# Antibody Fv design against a DUF4258 domain-containing protein

Target (residues unprefixed): MVIMSIILKITKHADDKRRLEGISINQIKTAIKRGSIIKQTDGYLAHYSYIKVAYKKIGKGVYKIKTVFVD

Starting Fv (heavy chain H:, light chain L:, each numbered sequentially): VH: QVQLVESGGGVVKPGGSLRVSCVVSGFTVSENVMHWVRQAPGKGLEWVSSIAPGDGNTNYAESVKGRFTISRDNAKNSLYLQMNSLRAEDTAVYYCARLGVYGGTYNLLDPWGQGTLVTVSS VL: QAVVTQPPSVSGAPGQRVIISCTGSGSEYRSDAKVHWYQQLPGTAPKLLIYGNNKRPSGVPDRFSGSKSGTSASLAITGLQAEDEADYYCQSRLIAMRLVFGGGTKLTVL

Computed backbone of the complex, before any changes:
């Protein structure tokens, strides 16, 4: 199944971190759609498999990716 | 019940090739980070390779880069390690293992298979 | 480049306490990464013993404990028993799902 209808606005920091860890854009989309979501003061934390994605919803189907990390 | 079973070990001459396999039941290989770890006889554990779920990353220890290839077959729920240009120092028991999760903590290995012995000898 | 150092061997009498150290160094070693410990009984695969520096999975007795400060971690075994005789490995992660193991420590129960 293709994860469509989600638009990511990825910060340079998040893009650098995801590339360093070998995390694909599709993995980030999957974490937002299917992951365990924790509400934070300024956005959300999605947790799926081994990755965590900190993001904000900035429009319908549009997400700003603040950071991506692996614990 | 979760089970990881390695196979395909054996004796091979230096410069030869061998593929070891890990058949998995109880979880889906394609949804997990999977690892190969080896242990030379009487020696310690050495990480060899990993493969991330989906279209994620593969990684290799420097000692095996360019010679070994990790892969999986989702239909057979199996993990593979293709070993080419084998050397005497590649002699080891090869374990497959899953990236485990305990209380939200990752980057640990649980469970492990029982291992398969690869002997590189002239 | 990362190196994780453990003493090659430690020993103790039944009932005593032993400590196994685990020290990371090198440019790729992450002092903020969690350390995990494995027990390997003779002829068997390694088994997870301590995770996340200091936590025990179900079934591991509380006489096994872990700690970490900076690049140094320790496994402590109190009330030492004959069945604790095994090899012990610490493990941490590097970037991109690469892992690094300590050299291992052989525990002898006297």
């Amino acid at each position: 199944m293709v994860i469509m209808s989600i638009i990511l606005k990825i910060t340079k920091h998040a893009d650098d971190k995801r590339r360093l860890e070998g995390i694909s854009i599709n993995q980030i989309k999957t974490a937002i759609k299917r992951g365990s979501i924790i509400k934070q003061t300024d956005g959300y934390l999605a947790h799926y498999s081994y990755i965590k994605v900190a993001y904000k919803k900035i429009g319908k189907g549009v997400y700003k990716i603040k950071t991506v990390f692996v614990d | 019940q979760v089970q990881l079973v390695e196979s395909g070990g054996g004796v091979v001459k230096p410069g030869g090739s061998l593929r070891v396999s890990c058949v998995v039941s109880g979880f889906t290989v394609s949804e997990n980070v999977m690892h190969w770890v080896r242990q030379a006889p009487g020696k310690g554990l050495e990480w060899v390779s990993s493969i991330a779920p989906g279209d994620g990353n593969t990684n290799y220890a420097e000692s095996v880069k360019g010679r070994f290839t990790i892969s999986r077959d989702n239909a057979k729920n199996s993990l593979y390690l293709q070993m080419n240009s084998l050397r005497a120092e590649d002699t080891a028991v090869y374990y497959c293992a899953r990236l485990g999760v305990y209380g939200g903590t990752y980057n640990l290995l649980d469970p492990w298979g029982q291992g398969t012995l690869v002997t590189v000898s002239s | 480049q990362a190196v994780v150092t453990q003493p090659p061997s430690v020993s103790g009498a039944p009932g005593q306490r032993v400590i196994i150290s685990c020290t990371g160094s090198g440019s790729e070693y992450r002092s903020d990464a969690k350390v995990h410990w494995y027990q390997q009984l003779p002829g068997t695969a390694p088994k997870l013993l301590i995770y996340g520096n200091n936590k025990r999975p179900s079934g591991v007795p509380d006489r096994f404990s872990g700690s970490k400060s900076g690049t140094s971690a320790s496994l402590a075994i109190t009330g030492l028993q004959a069945e604790d005789e095994a090899d012990y490995y610490c493990q941490s992660r590097l970037i991109a799902m690469r892992l690094v193991f300590g050299g291992g420590t052989k525990l002898t129960v006297l």

All structures and changes in binding here are predictions, not measurements.

## Step 1: H:N57L, H:L99F

The variant H:N57L/H:L99F is predicted to enhance affinity over the starting design. In CDR-H3, H:F99 packs against Y50, which the leucine only grazed, and in CDR-H2, H:L57 takes over the asparagine's contact with G22. Extra nonpolar contact may outweigh the loss of H:Y106's hold on S49, though neither mutation is isolated. This variant becomes the template, the best design so far, on which the next mutations are made.

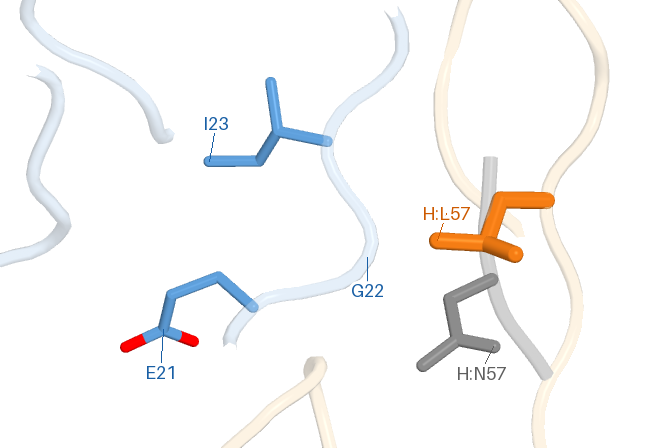
H:N57L beside E21, G22 and I23, with the old side chain gray, the new one orange and target residues blue. Throughout, dashed lines are the polar contacts of just the one model drawn; a bond that most other predictions lack is treated as absent in the text.

## Step 2: H:E31D, H:D55E, H:L57V, L:I95V

With H:E31D, H:D55E, H:L57V and L:I95V, modelled affinity appears lower than the template's. H:E55 adds a hydrogen bond to N26, and L:V95 keeps its contacts. However, the shorter H:V57 only brushes G22, H:D31 loses a faint touch on Y48 and S49, and H:A52 and H:P53 come off Y50. The lost packing seems to outweigh the new bond, and the template stands.

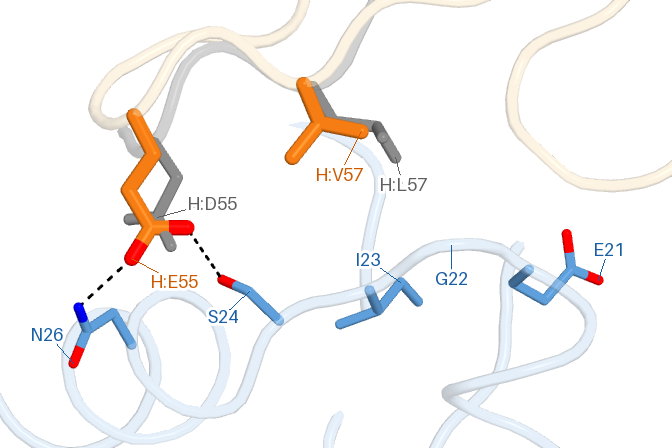
H:D55E and H:L57V with target residues E21 to S24 and N26.

## Step 3: H:V33I, H:F99W, H:Y106F

Should H:V33I, H:F99W and H:Y106F be made, recognition is expected to deteriorate sharply. No reliable complex emerges, so explanations are tentative. H:V33 and H:F99 both lie against Y50, where larger replacements may crowd the ring, and H:F106 lacks the hydroxyl that could bond to target H47. None is kept.

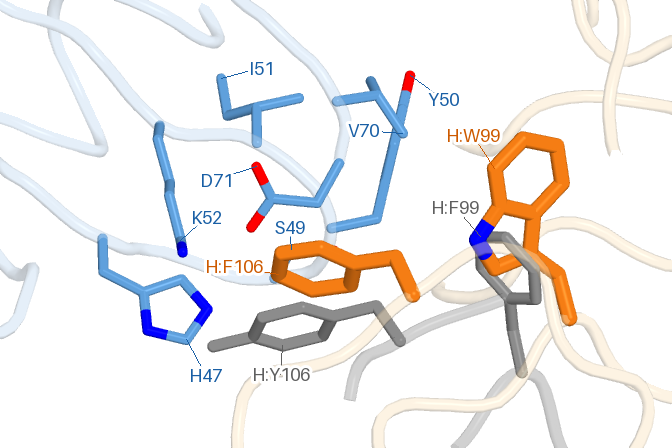
H:Y106F and H:F99W near target H47, S49 to K52, V70 and D71.

## Step 4: H:P53A, H:L57G, H:F99Y, L:A96I

Against the template, H:P53A, H:L57G, H:F99Y and L:A96I are computed to be far worse. The binding mode is uncertain. The set trims side chains that cover Y50 and G22, adds a hydroxyl beside Y50, and enlarges the CDR-L3 alanine that sits against E21. Any of these could be responsible, and all are dropped.

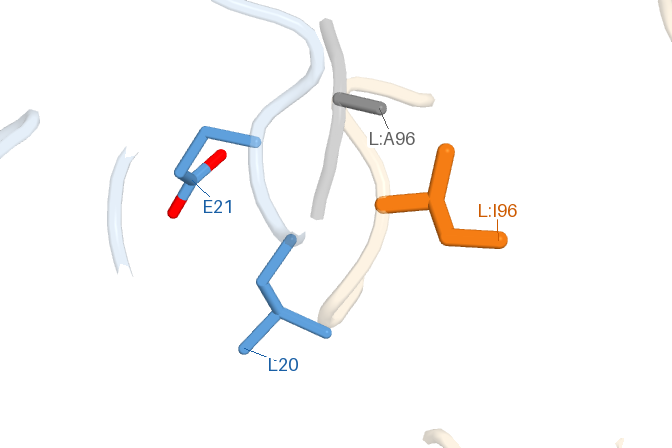
L:A96I beside L20 and E21, with the variant superposed on the template's pose.

## Step 5: L:I95V

L:I95V leaves the predicted interaction essentially undisturbed. Valine rests on L20 and E21 as isoleucine does, so the extra carbon appears dispensable. This also makes the mutation an unlikely cause of the decline in step 2. The template retains L:I95.

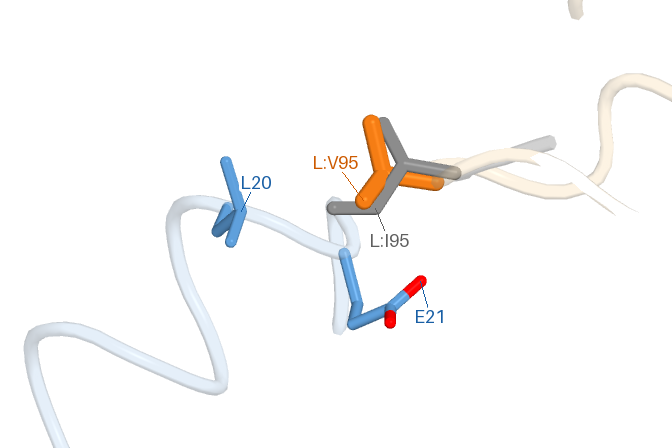
L:I95V next to L20 and E21.

## Step 6: H:F99I

H:F99I is predicted to be affinity-enhancing. Isoleucine packs against Y50 in place of phenylalanine, suggesting that a compact, branched side chain suits this spot better than a ring. The contacts alone do not explain the gain, since H:P53 loosens from Y50 and H:N107 loses its hydrogen bond to the D71 backbone. H:I99 enters the template.

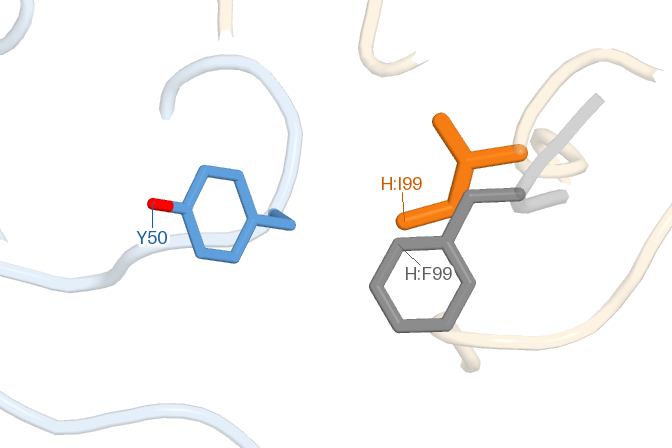
H:F99I next to Y50.

## Step 7: L:I95P, L:M97Q

The L:I95P/L:M97Q variant seems, by prediction, to have lower affinity than the template. Proline keeps the contact with L20 but gives up E21, while the more polar glutamine replaces methionine against Y50. Reduced nonpolar contact may be the cost, even though H:P53 returns to Y50 and H:Y106 bonds to the S49 backbone. The template is unchanged.

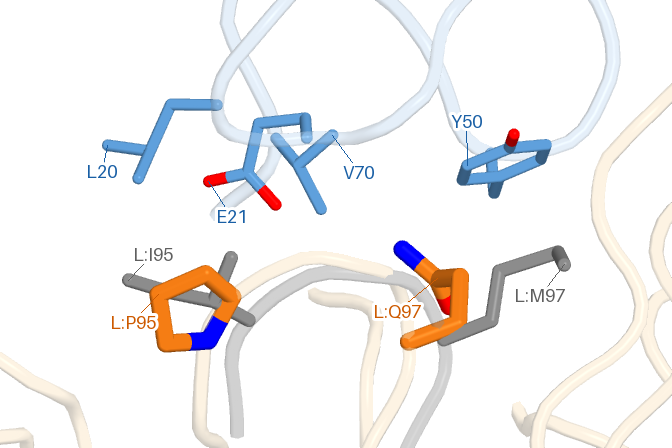
L:M97Q and L:I95P among L20, E21, Y50 and V70.

## Step 8: H:P53Q, L:M97Y

If H:P53Q and L:M97Y are made, modelled recognition falls steeply. The variant has no dependable pose. In the template, H:P53 lightly touches Q27, S49 and Y50, and L:M97 lies against Y50. Removing the proline may loosen CDR-H2, or tyrosine may be too bulky. Neither is adopted.

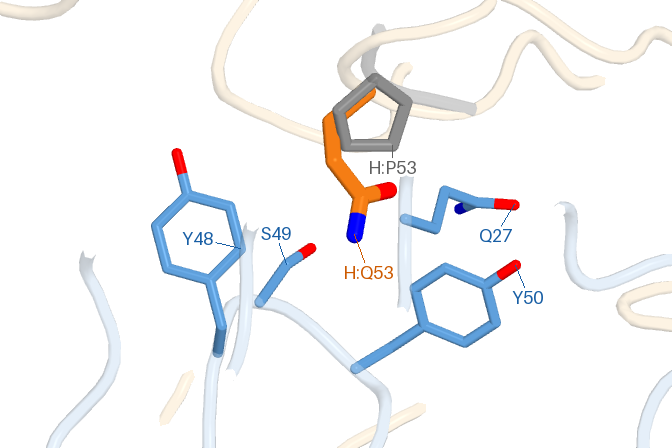
H:P53Q near Q27 and Y48 to Y50, with the variant overlaid on the template's pose.

## Step 9: H:T105S, L:I95P, L:M97Q

H:T105S with L:I95P and L:M97Q compares very poorly with the template in the prediction. Only H:T105S separates this variant from step 7, yet the complex can no longer be placed with confidence. H:T105 has no stable target contact, so any effect may act through the shape of CDR-H3. The template stays.

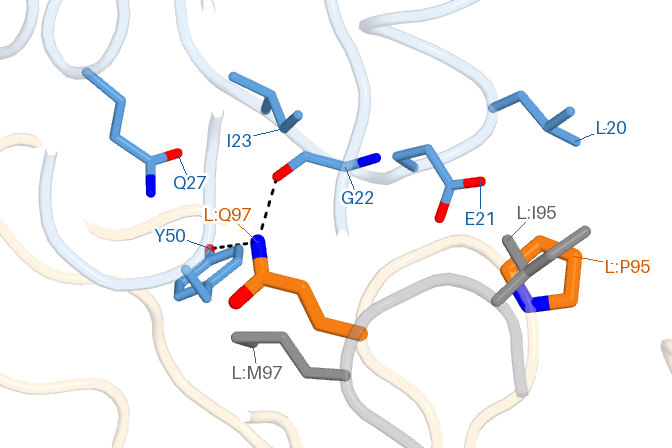
L:M97Q and L:I95P with L20 to I23, Q27 and Y50.

## Step 10: H:A52P, H:T105S, L:I95P, L:M97Q

With H:A52P, H:T105S, L:I95P and L:M97Q, the predicted interaction is reinforced. The sole difference from step 9 is H:A52P, which therefore accounts for the turnaround in this background. Proline packs against Y50, which alanine only skimmed, and may stiffen CDR-H2. H:P53 now meets Y50 and bonds to Q27 through its backbone, and H:L57 forms a backbone-to-backbone hydrogen bond with G22.

H:S105 grazes Y50, L:Q97 lies against it and L:P95 rests on L20. The gain comes despite H:I99 leaving Y50 and L:R93 losing its bonds to the V70 and D71 backbone. All four mutations join the template.

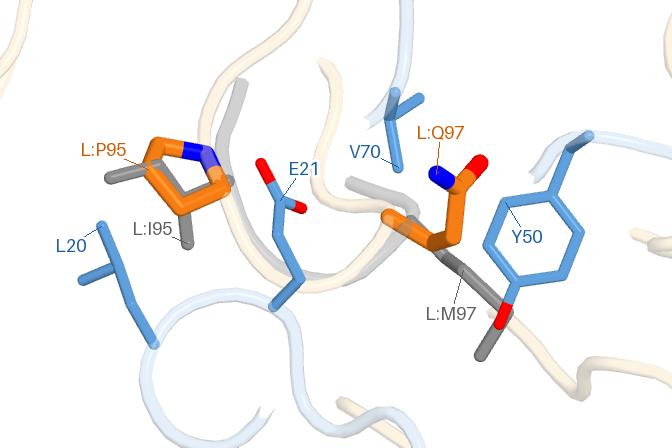
L:I95P and L:M97Q alongside L20, E21, Y50 and V70.

## Step 11: H:D55E, L:R93N, L:A96H

The combination H:D55E, L:R93N and L:A96H is predicted to lower affinity greatly. No trustworthy pose results. Asparagine cannot replace L:R93's salt bridge to E21, histidine may crowd that same glutamate, and H:D55E lengthens the side chain that bonds to S24 and N26. The set is discarded.

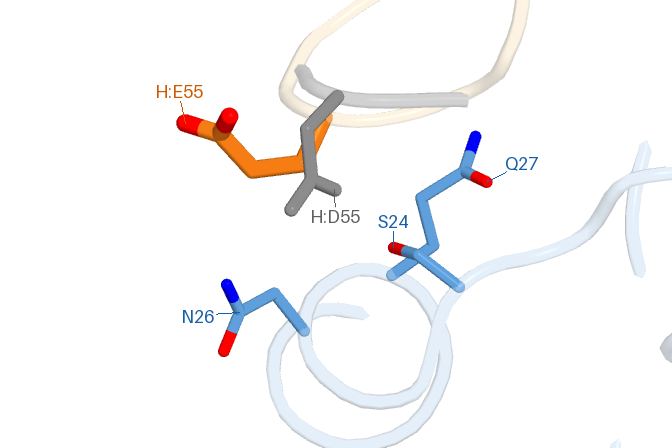
H:D55E near S24, N26 and Q27, with the variant placed on the template's pose.

## Step 12: H:D55E, L:Q97S

With H:D55E and L:Q97S, computed affinity looks far lower than the template's. H:E55 preserves the bonds to S24 and N26, but the short L:S97 hardly reaches Y50 or E21. The H:E31 salt bridge to R34 and the H:P53 bond to Q27 also disappear. Lost packing at L:97 or a displaced CDR-H2 could explain the drop, and neither mutation is kept.

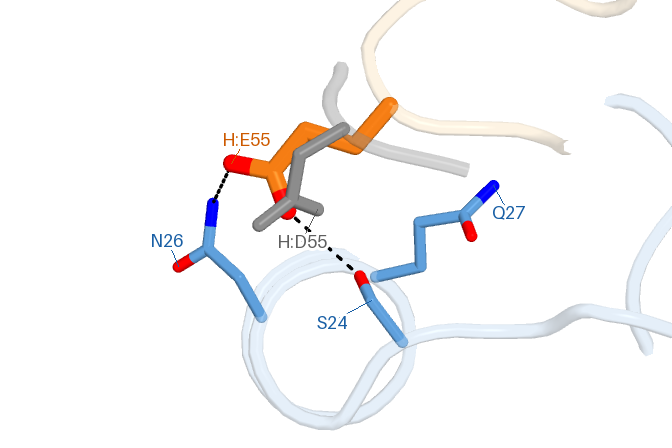
H:D55E facing S24, N26 and Q27.

## Step 13: H:G56S, H:Y106L, L:R93W, L:P95F

Should H:G56S, H:Y106L, L:R93W and L:P95F be introduced, predicted recognition worsens greatly. The placement is unreliable. H:G56 and H:Y106 make only glancing contacts in the template, though glycine may matter to the CDR-H2 turn. In CDR-L3, tryptophan removes the charge paired with E21, and phenylalanine adds bulk beside L20. The template is retained.

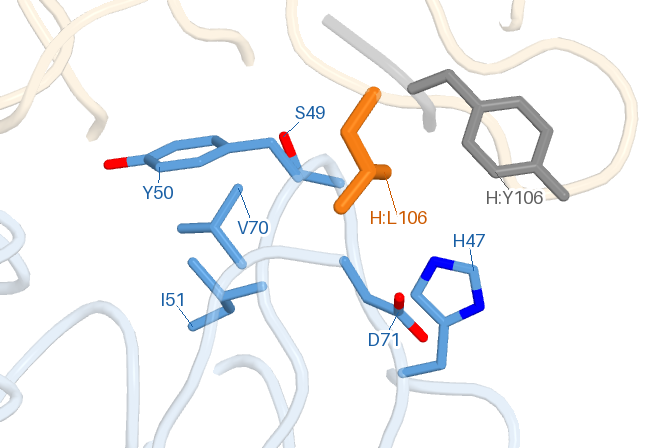
H:Y106L near target H47, S49 to I51, V70 and D71.

## Step 14: H:E31M, H:D55R

Relative to the template, H:E31M with H:D55R is modelled as far worse. Methionine in CDR-H1 forfeits the salt bridge to R34 and only brushes Y48 and S49. Arginine loses the aspartate's hydrogen bonds to S24 and N26. Losing both carboxylates probably costs more than L:R93 recovers by bonding to the V70 backbone, and both mutations are dropped.

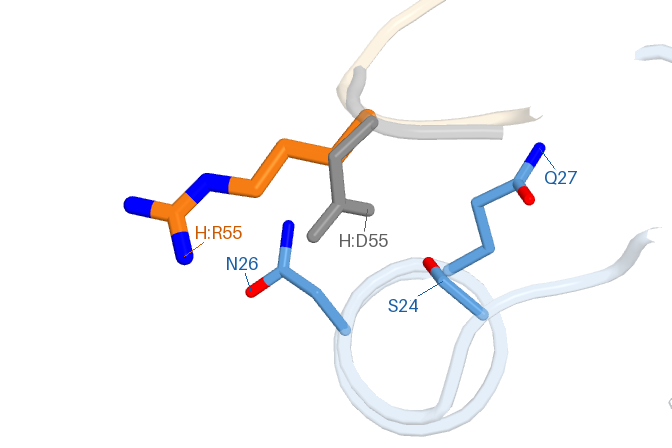
H:D55R beside S24, N26 and Q27.

## Step 15: H:V33L, H:Y106H, H:L108F

Together, H:V33L, H:Y106H and H:L108F strengthen the predicted interaction. H:L33 packs against Y50 as valine did, H:H106 still only grazes D71, and H:108 has no stable target contact before or after. The gains arise elsewhere: H:I99 returns to Y50, and L:Q97 bonds to both the side chain and backbone of E21. This suggests an indirect repacking that cannot be assigned to one mutation. All three enter the template.

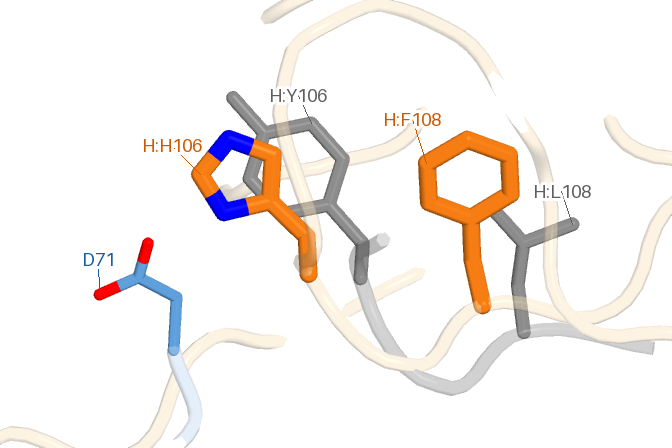
H:Y106H and H:L108F, shown with D71.

## Step 16: L:R93M, L:P95K, L:A96Y

The variant L:R93M/L:P95K/L:A96Y is predicted to reduce affinity severely. Methionine keeps the V70 contact but loses the E21 salt bridge, and lysine leaves L20. Tyrosine lies across L20 and E21 without alanine's backbone hydrogen bond. The pose shifts: H:D55 finds R18 and R19, but H:E31 leaves R34, H:P52 trades Y50 for G22 and H:P53 releases Q27. CDR-L3 thus appears to help position the whole Fv. The template holds.

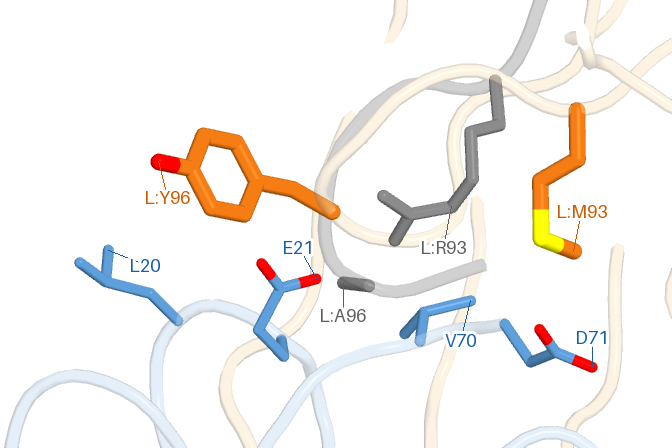
L:A96Y and L:R93M with L20, E21, V70 and D71.

## Step 17: L:P95H, L:A96H

With L:P95H and L:A96H, expected affinity appears far below the template's. H:-chain residues are untouched, and the new contacts look favorable: L:H95 adds packing and a hydrogen bond to E21, L:H96 extends to G22, and L:R93 bonds to the V70 backbone. L:Q97 does lose its bond to the E21 side chain. Crowding is possible, but the contacts do not account for so large a drop. Neither mutation is kept.

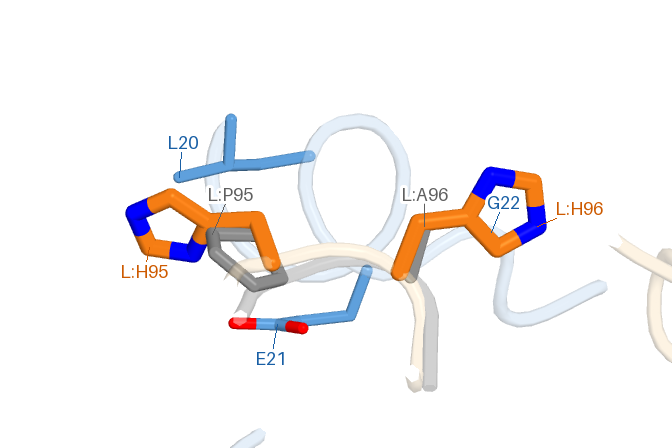
L:A96H and L:P95H around L20, E21 and G22.

## The resulting design

The best design overall is the step 15 template, which has a confidently modelled interface and is predicted to bind far better than the start. It carries H:V33L, H:A52P, H:N57L, H:L99I, H:T105S, H:Y106H, H:L108F, L:I95P and L:M97Q.

Final Fv: VH: QVQLVESGGGVVKPGGSLRVSCVVSGFTVSENLMHWVRQAPGKGLEWVSSIPPGDGLTNYAESVKGRFTISRDNAKNSLYLQMNSLRAEDTAVYYCARIGVYGGSHNFLDPWGQGTLVTVSS VL: QAVVTQPPSVSGAPGQRVIISCTGSGSEYRSDAKVHWYQQLPGTAPKLLIYGNNKRPSGVPDRFSGSKSGTSASLAITGLQAEDEADYYCQSRLPAQRLVFGGGTKLTVL

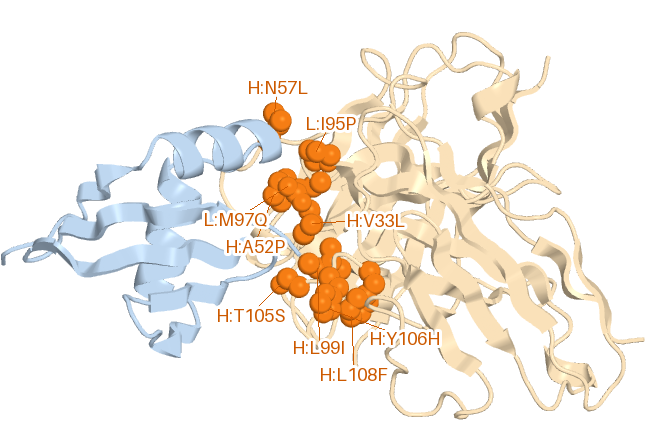
The final complex, with the target pale blue, the binder pale orange and side chains that differ from the start as orange spheres.

## What this target wants from a binder

The predictions favor enclosing the loop residue Y50 with aliphatic side chains and prolines: H:L33, H:P52, H:P53 and H:I99, joined by L:Q97. The best-isolated gains are isoleucine over phenylalanine at H:99 and, in its particular background, proline over alanine at H:52.

At the helical E21, they favor the positive charge of L:R93, which also packs against V70, a small L:A96 bonding through its backbone, and the amide of L:Q97. Neighboring L20 takes a modest nonpolar residue at L:95, while H:L57 covers G22. Around the rim, H:E31 pairs with R34, H:D55 bonds to S24 and N26, the H:P53 backbone meets Q27, and H:S105 bonds to target H47.

The predictions disfavor variants that replace L:R93, enlarge L:A96, put aromatic or lysine side chains at L:95, shrink H:L57 or L:Q97, or alter H:E31, H:P53 or H:D55. These warnings come from combined mutations, so individual blame is uncertain. Context matters too: L:I95P and L:M97Q lose as a pair, yet belong to a predicted improvement once H:A52P and H:T105S accompany them.